Shaping a nanobody against a DUF1353 protein

The target was a DUF1353 domain-containing protein from Cytophagaceae, and the sequence used may represent just one domain of it. The binder was a nanobody, the single variable domain of a heavy-chain antibody.

Target sequence: MHLEKVEPGPGEKSTRFRVLIDCQFEHLGRIYTIPAGFKTDFSSVPRPIWPIIPPHGLATIPSIKHDYLYDFQIGEKEIGRKRARQEADQAFLRDLIEEGMKPAQARLMYGMVRLFGRPFWIH

Starting nanobody: QVQLQESGGGLVQPGGSLRLSCAASGTIVEDDNLGWYRQAPGKERELVASIVPDDLAFYAESVEGRFTISRDNVKNTLYLQMNSLKPEDTAMYYCRDFDEDSWGQGTQVTVSS

Predicted complex (target, then binder):
């Protein structure tokens, strides 16, 4: 995945990233495309774990995918809100481990999105 | 809508133990993310322990090693085992269902000689 760091604009508190070229991933047996130009501030990932995401790298791609799944409520129409969010969070955990994150840290990040992520889905 | 009712609070001496219960009704909470908060007088409510459906548990640093969260899915009930209690643990304790954004009414724990 190719990313560009976008400095906070007036009134913004967090650094954003912009996806530079279309990026595909599989979720729930379907292929999704994160379009070039997609910006995220990792809002679907609760603030207590933000210090371990930017600028390093192990959680960056997993968090962008997680933001995408949350922003578009991927799966909600097919399997319901509660299950769709659970699947997105489980994908986040798997992606963190695949990026090389230590399992204990990945589980902590997973726990945080399970406990505090709901408002970012239903918004 | 889930309804949550805490019980098991009381007065205990330092070093003692209590087990809090949170009975859930109205919905099955087996697949829910659950937790215990506490609020001491003059302080903000703080998360002390939480559990997700894969039985993964998380604890505040101040209680780690002393408190254990668990659930009984047959009884639809969340527990908090509190050991080695300290005066600093004195607070109103609340259970929360994070998926329903629901709170119990609380149970008082007082640790005093």
């Amino acid at each position: 995945m190719h990313l560009e760091k976008v400095e906070p604009g007036p009134g913004e508190k967090s650094t954003r990233f912009r996806v530079l070229i279309d990026c595909q991933f599989e979720h729930l047996g379907r292929i999704y495309t994160i379009p070039a130009g997609f910006k995220t501030d990792f809002s679907s990932v609760p603030r207590p774990i933000w210090p371990i995401i930017p600028p390093h790298g192990l959680a960056t791609i997993p968090s962008i995918k997680h933001d995408y799944l949350y922003d578009f409520q991927i799966g909600e129409k097919e399997i319901g809100r509660k299950r769709a969010r659970q699947e997105a969070d489980q994908a986040f955990l798997r992606d963190l481990i695949e990026e090389g994150m230590k399992p204990a840290q990945a589980r902590l990040m997973y726990g945080m999105v399970r406990l505090f992520g709901r408002p970012f889905w239903i918004h | 809508q889930v309804q949550l009712q805490e019980s098991g609070g009381g007065l205990v001496q330092p070093g003692g133990s209590l087990r809090l219960s949170c009975a859930a009704s109205g919905t099955i909470v087996e697949d829910d993310n659950l937790g215990w908060y506490r609020q001491a007088p003059g302080k903000e409510r703080e998360l002390v322990a939480s559990i997700v459906p894969d039985d993964l548990a998380f604890y505040a640093e101040s209680v780690e090693g002393r408190f254990t969260i668990s659930r009984d899915n047959v009884k639809n009930t969340l527990y908090l085992q509190m050991n080695s209690l300290k005066p600093e643990d004195t607070a109103m304790y609340y259970c929360r269902d994070f998926d329903e954004d629901s709170w119990g009414q609380g149970t008082q724990v007082t640790v005093s000689s």

Residues are numbered sequentially along each chain, without an antibody numbering scheme. Every structure and every change in binding described here came from computer prediction, and none was measured.

The starting design sat against a helical face of the target that mixed positively charged and hydrophobic side chains. In the binder's CDR1, D32 formed a salt bridge with target K82, and N33 lay against target R114. In CDR2, S50 touched target L115, V52 touched R114 and L115, L56 rested on R107, and F58 covered R107, L108 and G111. In CDR3, F98 met target L115 and F116, while D99 leaned on K82, paired with R85 and made a backbone hydrogen bond to R118.

Each candidate carried one swap and was compared with the template, meaning the best design up to that point. Initially the template was the starting design.

The S50R swap, in CDR2, seemed to hurt predicted binding badly. The small serine had sat against target L115, whereas the arginine candidate could not be placed on the target with confidence. Arginine is long and charged, so it probably suited neither the space beside that leucine nor a face already rich in positive charge. The template kept S50.

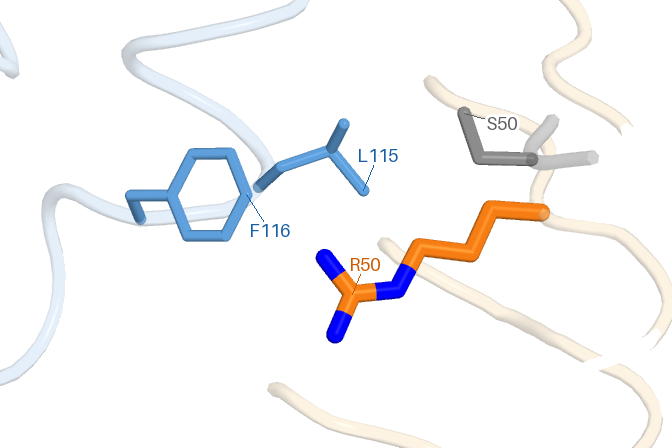
Binder swap S50R beside target L115 and F116, with the old side chain in gray, the new one in orange and the target's residues in blue. The close-ups each come from a single predicted structure, whose polar contacts are dashed; the text counts only contacts that most of the models share.

With F98Y in CDR3, the prediction left the template as much the better binder. The phenylalanine had lain against target L115 and F116, and the tyrosine candidate had no dependable bound position. Tyrosine adds only a hydroxyl to the ring, and the contacts did not explain why so small an addition cost so much in this template. The swap was dropped.

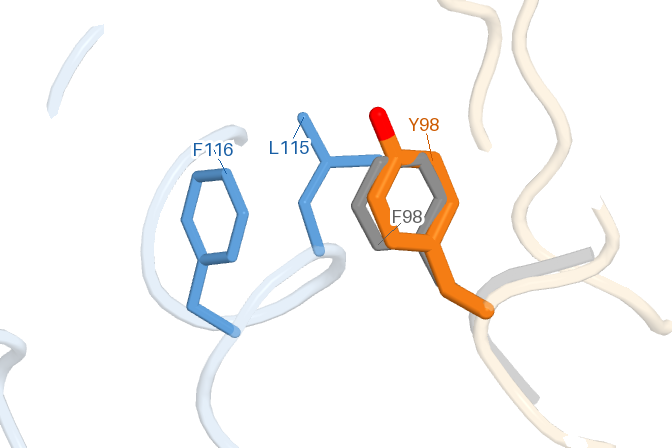
Binder swap F98Y, shown with target L115 and F116.

When F98W was applied, modelled contact with the target weakened sharply. No trustworthy complex emerged to show what became of the ring's contacts with target L115 and F116. Tryptophan is also aromatic, but its fused rings may have been too broad for the space that phenylalanine occupied. F98 stayed.

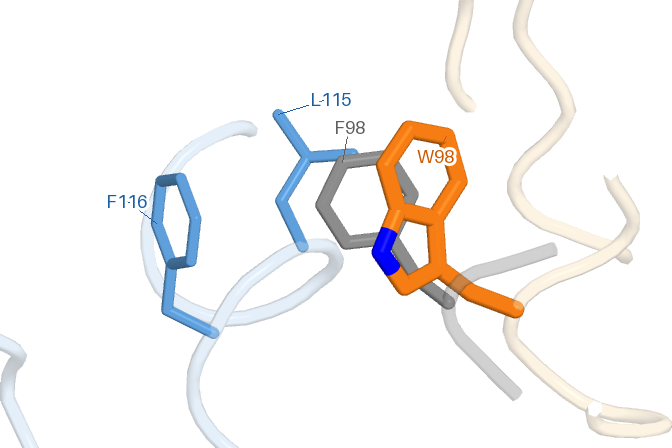
Binder swap F98W near target L115 and F116.

There was reason to expect that F98L made binding far weaker. Here too the placement of the nanobody became uncertain. Leucine preserves hydrophobic character but gives up the flat ring, which suggested that the patch formed by target L115 and F116 responded to shape as well as greasiness. The template was unchanged.

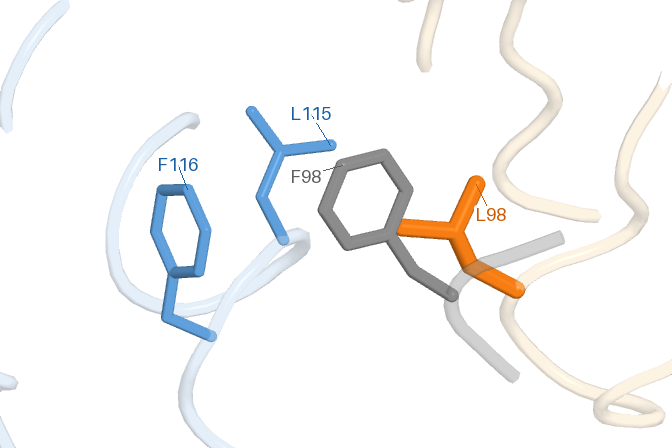
Target L115 and F116 next to binder swap F98L.

Of the template and the candidate carrying N33I in CDR1, the better predicted binder was the template, by a wide margin. Asparagine had rested against target R114, and the isoleucine version found no convincing way to dock. Isoleucine branches right beside the backbone, and that bulk may have been hard to fit under the arginine. It was not carried forward.

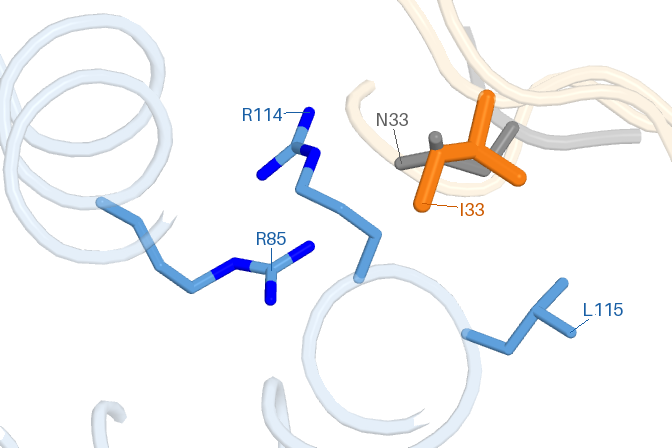
Binder swap N33I with target R85, R114 and L115.

The S50H swap seemed to do great harm to computed binding. The serine's contact with target L115 gave way to a complex too uncertain to interpret. Histidine is shorter than arginine and usually neutral, so this result pointed toward limited room, since positive charge alone could hardly explain both. Serine remained.

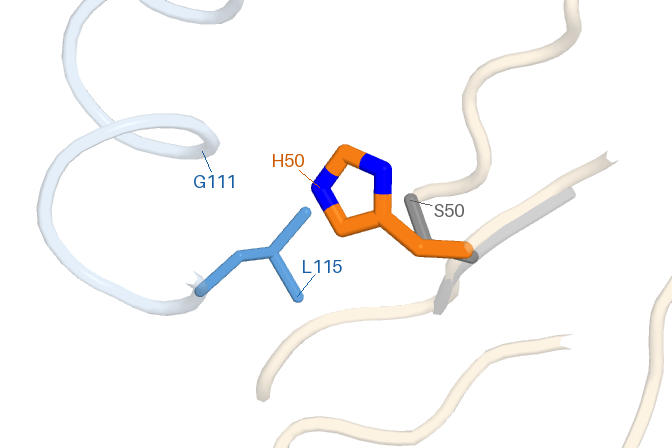
Binder swap S50H, with the variant laid onto the earlier design's pose, beside target G111 and L115.

With P53D in CDR2, the candidate was predicted to outperform the template. Proline had made no consistent contact with the target, but aspartate lay against target Y110 and formed a hydrogen bond with it. A carboxylate is a good acceptor for a tyrosine hydroxyl, and removing proline may also have let the loop adjust. Elsewhere, binder N33 slipped away from target R114, and D99 stopped leaning on K82. The new contact apparently outweighed those losses, and the P53D design became the template.

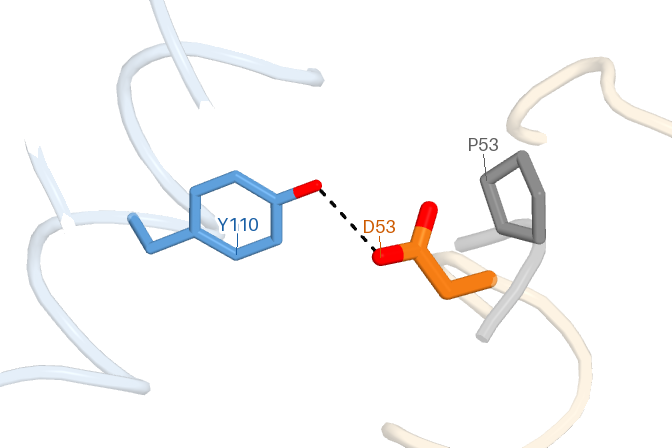
Binder swap P53D and target Y110.

When D32Q was applied in CDR1, predicted binding persisted essentially unchanged. The salt bridge from aspartate to target K82 became a hydrogen bond from glutamine, and binder E100 lost its own salt bridge with that lysine. A neutral polar partner thus seemed adequate for K82, perhaps because exposed ion pairs gain little over contact with water. With no advantage to the swap, the template kept D32.

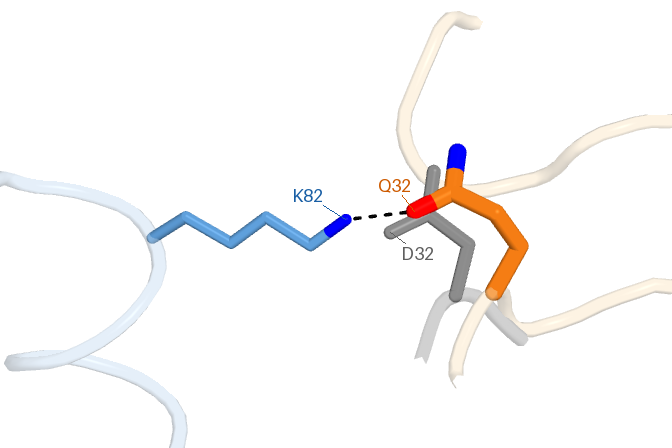
Binder swap D32Q with target K82.

There was reason to expect far weaker binding from N33R. In this template the asparagine only grazed target R114 and L115, yet the arginine candidate had no reliable placement at all. It would have brought a long positive side chain close to R114, making crowding and repulsion both plausible. A residue with little contact could still be costly to replace, and the swap was set aside.

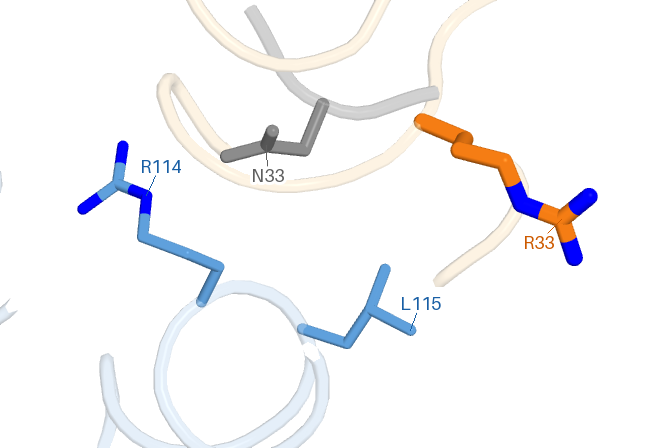
Binder swap N33R near target R114 and L115.

Between the template and the S50D candidate, the prediction strongly favored the template. Serine had touched target L115, and with aspartate the bound arrangement was left in doubt. Although the target face was positive overall, the local neighbor was a leucine, which offers nothing to compensate a buried charge. All the replacements tried here were larger and more polar or charged than serine, and S50 was retained.

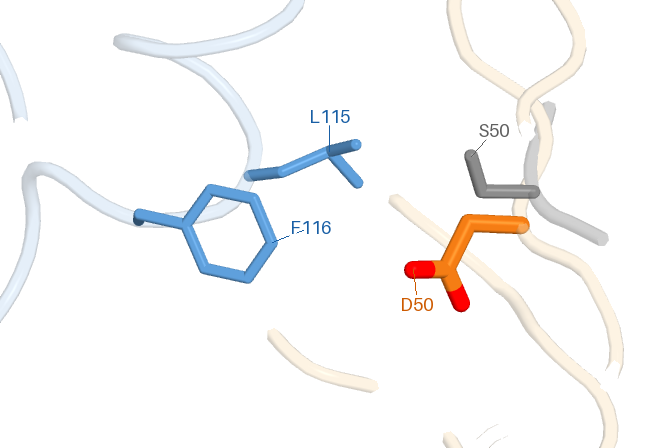
Binder swap S50D beside target L115 and F116.

The V52S swap, in CDR2, seemed to damage modelled binding severely. Valine had fitted against target R114 and L115, whereas the serine candidate did not settle into a credible complex. Valine's methyl groups can cover both a leucine and the hydrocarbon stem of an arginine, and a smaller, polar side chain probably gave up that cover. V52 stayed in the template.

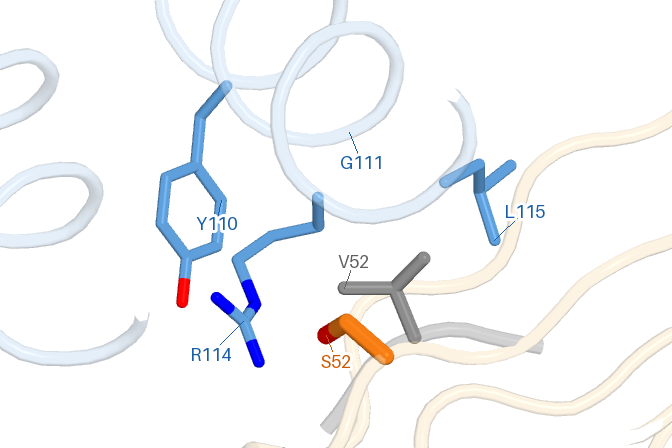
Binder swap V52S among target Y110, G111, R114 and L115.

With N33A, the candidate was expected to bind better than the template. Where asparagine had only brushed target R114 and L115, alanine sat firmly against R114. Nearby, binder D31 gained backbone hydrogen bonds with target Q86 and R114, and D32 came to rest against K82. The likely reading was that a smaller side chain let CDR1 settle closer to the target, which also fitted the results with isoleucine and arginine. The design carrying both P53D and N33A became the template.

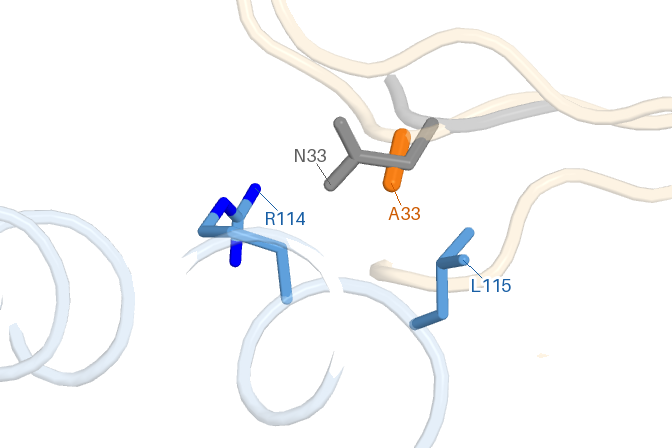
Binder swap N33A with target R114 and L115.

When A33W was applied, predicted contact with the target weakened drastically. Alanine's close fit against target R114 was replaced by a complex with no secure orientation. Putting the largest side chain where a methyl group had sufficed supported the inference that this position had very little room. Alanine was kept.

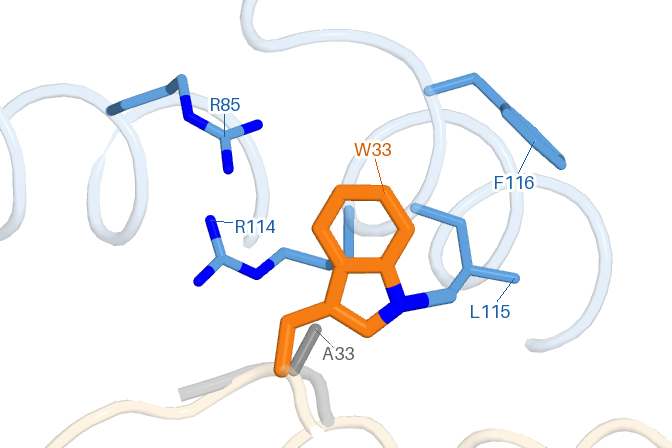
Binder swap A33W with target R85, R114, L115 and F116.

F98Y was then tried in the updated template, and there was reason to expect binding neither stronger nor weaker. Tyrosine lay against target L115 just as phenylalanine did, although binder L47, in the framework, lost contact with target F116 and D53 lost its hydrogen bond to Y110. The same swap had been very costly in the starting design. Possibly the improved interface could absorb a disturbance that the original could not, so a verdict on a swap needed to be read with its background. The template retained F98.

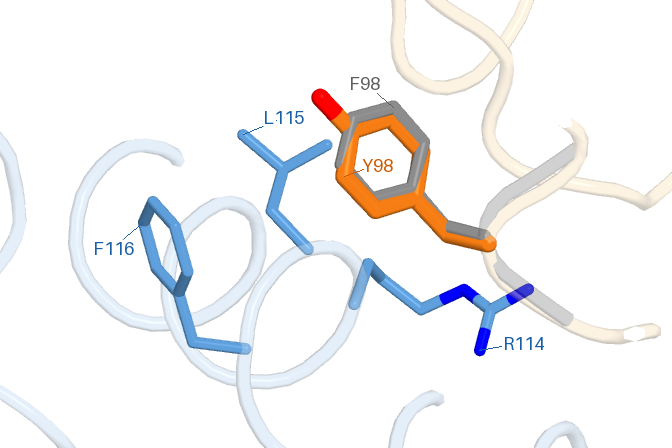
Binder swap F98Y in the updated template, with target R114, L115 and F116.

Of the template and the candidate with D99G in CDR3, the better computed binder was the template. Aspartate had leaned on target K82, formed salt bridges with R85 and R114, and made a backbone hydrogen bond to R118. Glycine preserved only the backbone bond. Binder A33 gained a contact with target L115, but this apparently did not make up for removing a negative charge from between the arginines. D99 stayed.

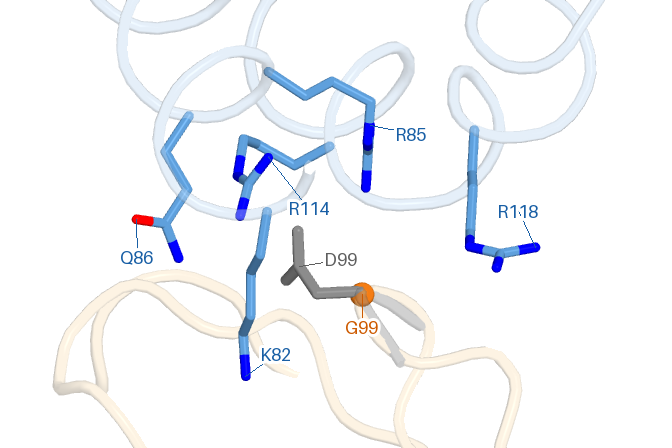
Binder swap D99G among target K82, R85, Q86, R114 and R118.

The D99W swap seemed to hurt predicted binding greatly. Tryptophan spread across target R81, K82, R85 and R118 and kept the backbone bond to R118, while binder F98 gained contact with target F116. However, the salt bridges at position 99 were gone, binder D32 lost its contact with K82 and its hydrogen bond to Q86, and A33 left R114. Glycine had also removed the charge, at less cost, so the extra penalty probably came from bulk displacing CDR1. Broad contact by one residue did not mean a better interface, and the swap was discarded.

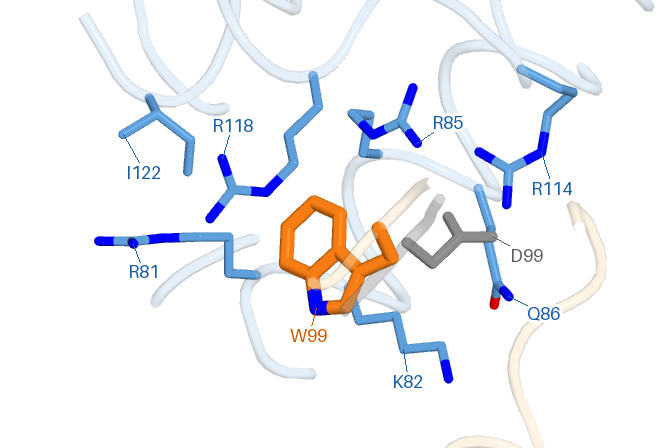
Binder swap D99W with target R81, K82, R85, Q86, R114, R118 and I122.

With I28D in CDR1, the template was predicted to be matched as a binder. Isoleucine had made only glancing contact with target K82, and aspartate did the same. The added negative charge formed no salt bridge, presumably because it lay too far out toward the edge of the interface. The template kept I28.

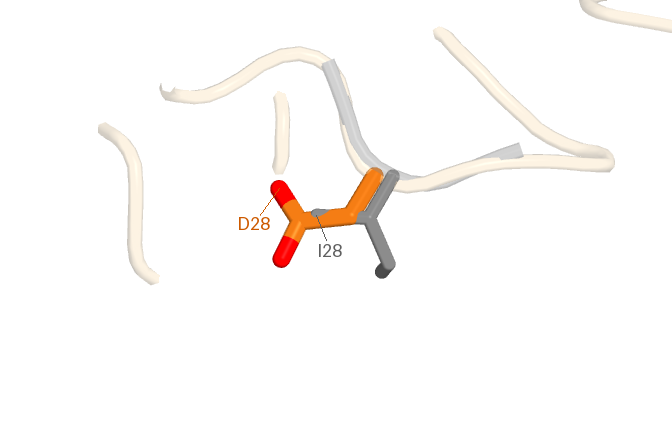
Binder swap I28D, with no target residue close enough to be drawn.

The best design overall was therefore the starting nanobody with P53D and N33A. It was predicted to bind far better than the start, and its interface was modelled with confidence.

Final nanobody: QVQLQESGGGLVQPGGSLRLSCAASGTIVEDDALGWYRQAPGKERELVASIVDDDLAFYAESVEGRFTISRDNVKNTLYLQMNSLKPEDTAMYYCRDFDEDSWGQGTQVTVSS

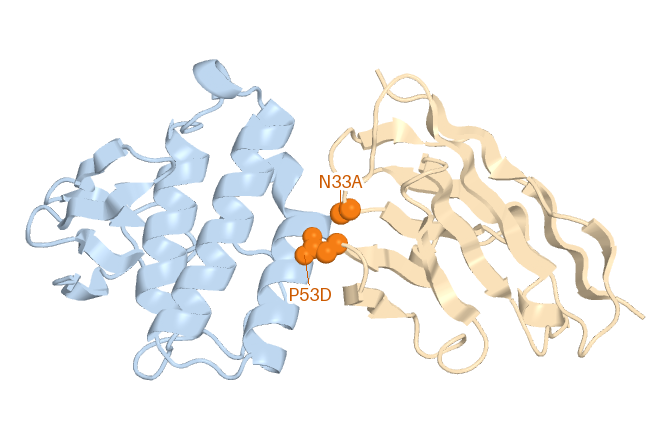
The whole final complex, with the target in pale blue, the binder in pale orange and the side chains that differ from the start as orange spheres.

Taken together, the predictions favored a binder that covered the hydrophobic part of the target's helical face and met the surrounding basic residues with acids. At the center, binder S50, V52, F58 and F98 gathered around target L115, with F58 also covering L108, G111 and M112, L47 touching F116, and L56 resting on R107. The preferred side chains were small and uncharged at position 50, compact and hydrophobic at 52, and phenylalanine at 98, where tyrosine was tolerated only in the improved template. Position 33 did best as a small alanine against target R114.

Around that center, the predictions favored aspartate at binder position 99, between target R85 and R114, and at 53, beside Y110. Position 32 accepted either aspartate or glutamine opposite K82. The final model also paired binder D31 with target R83, D55 with R107, E100 with K82 and D101 with R118, although those binder positions were never varied. The predictions argued against bulk at 33, 50 and 99, charge at 50, a small polar residue at 52, and leucine or tryptophan at 98. Negative charge appeared useful only where the side chain could reach a suitable partner.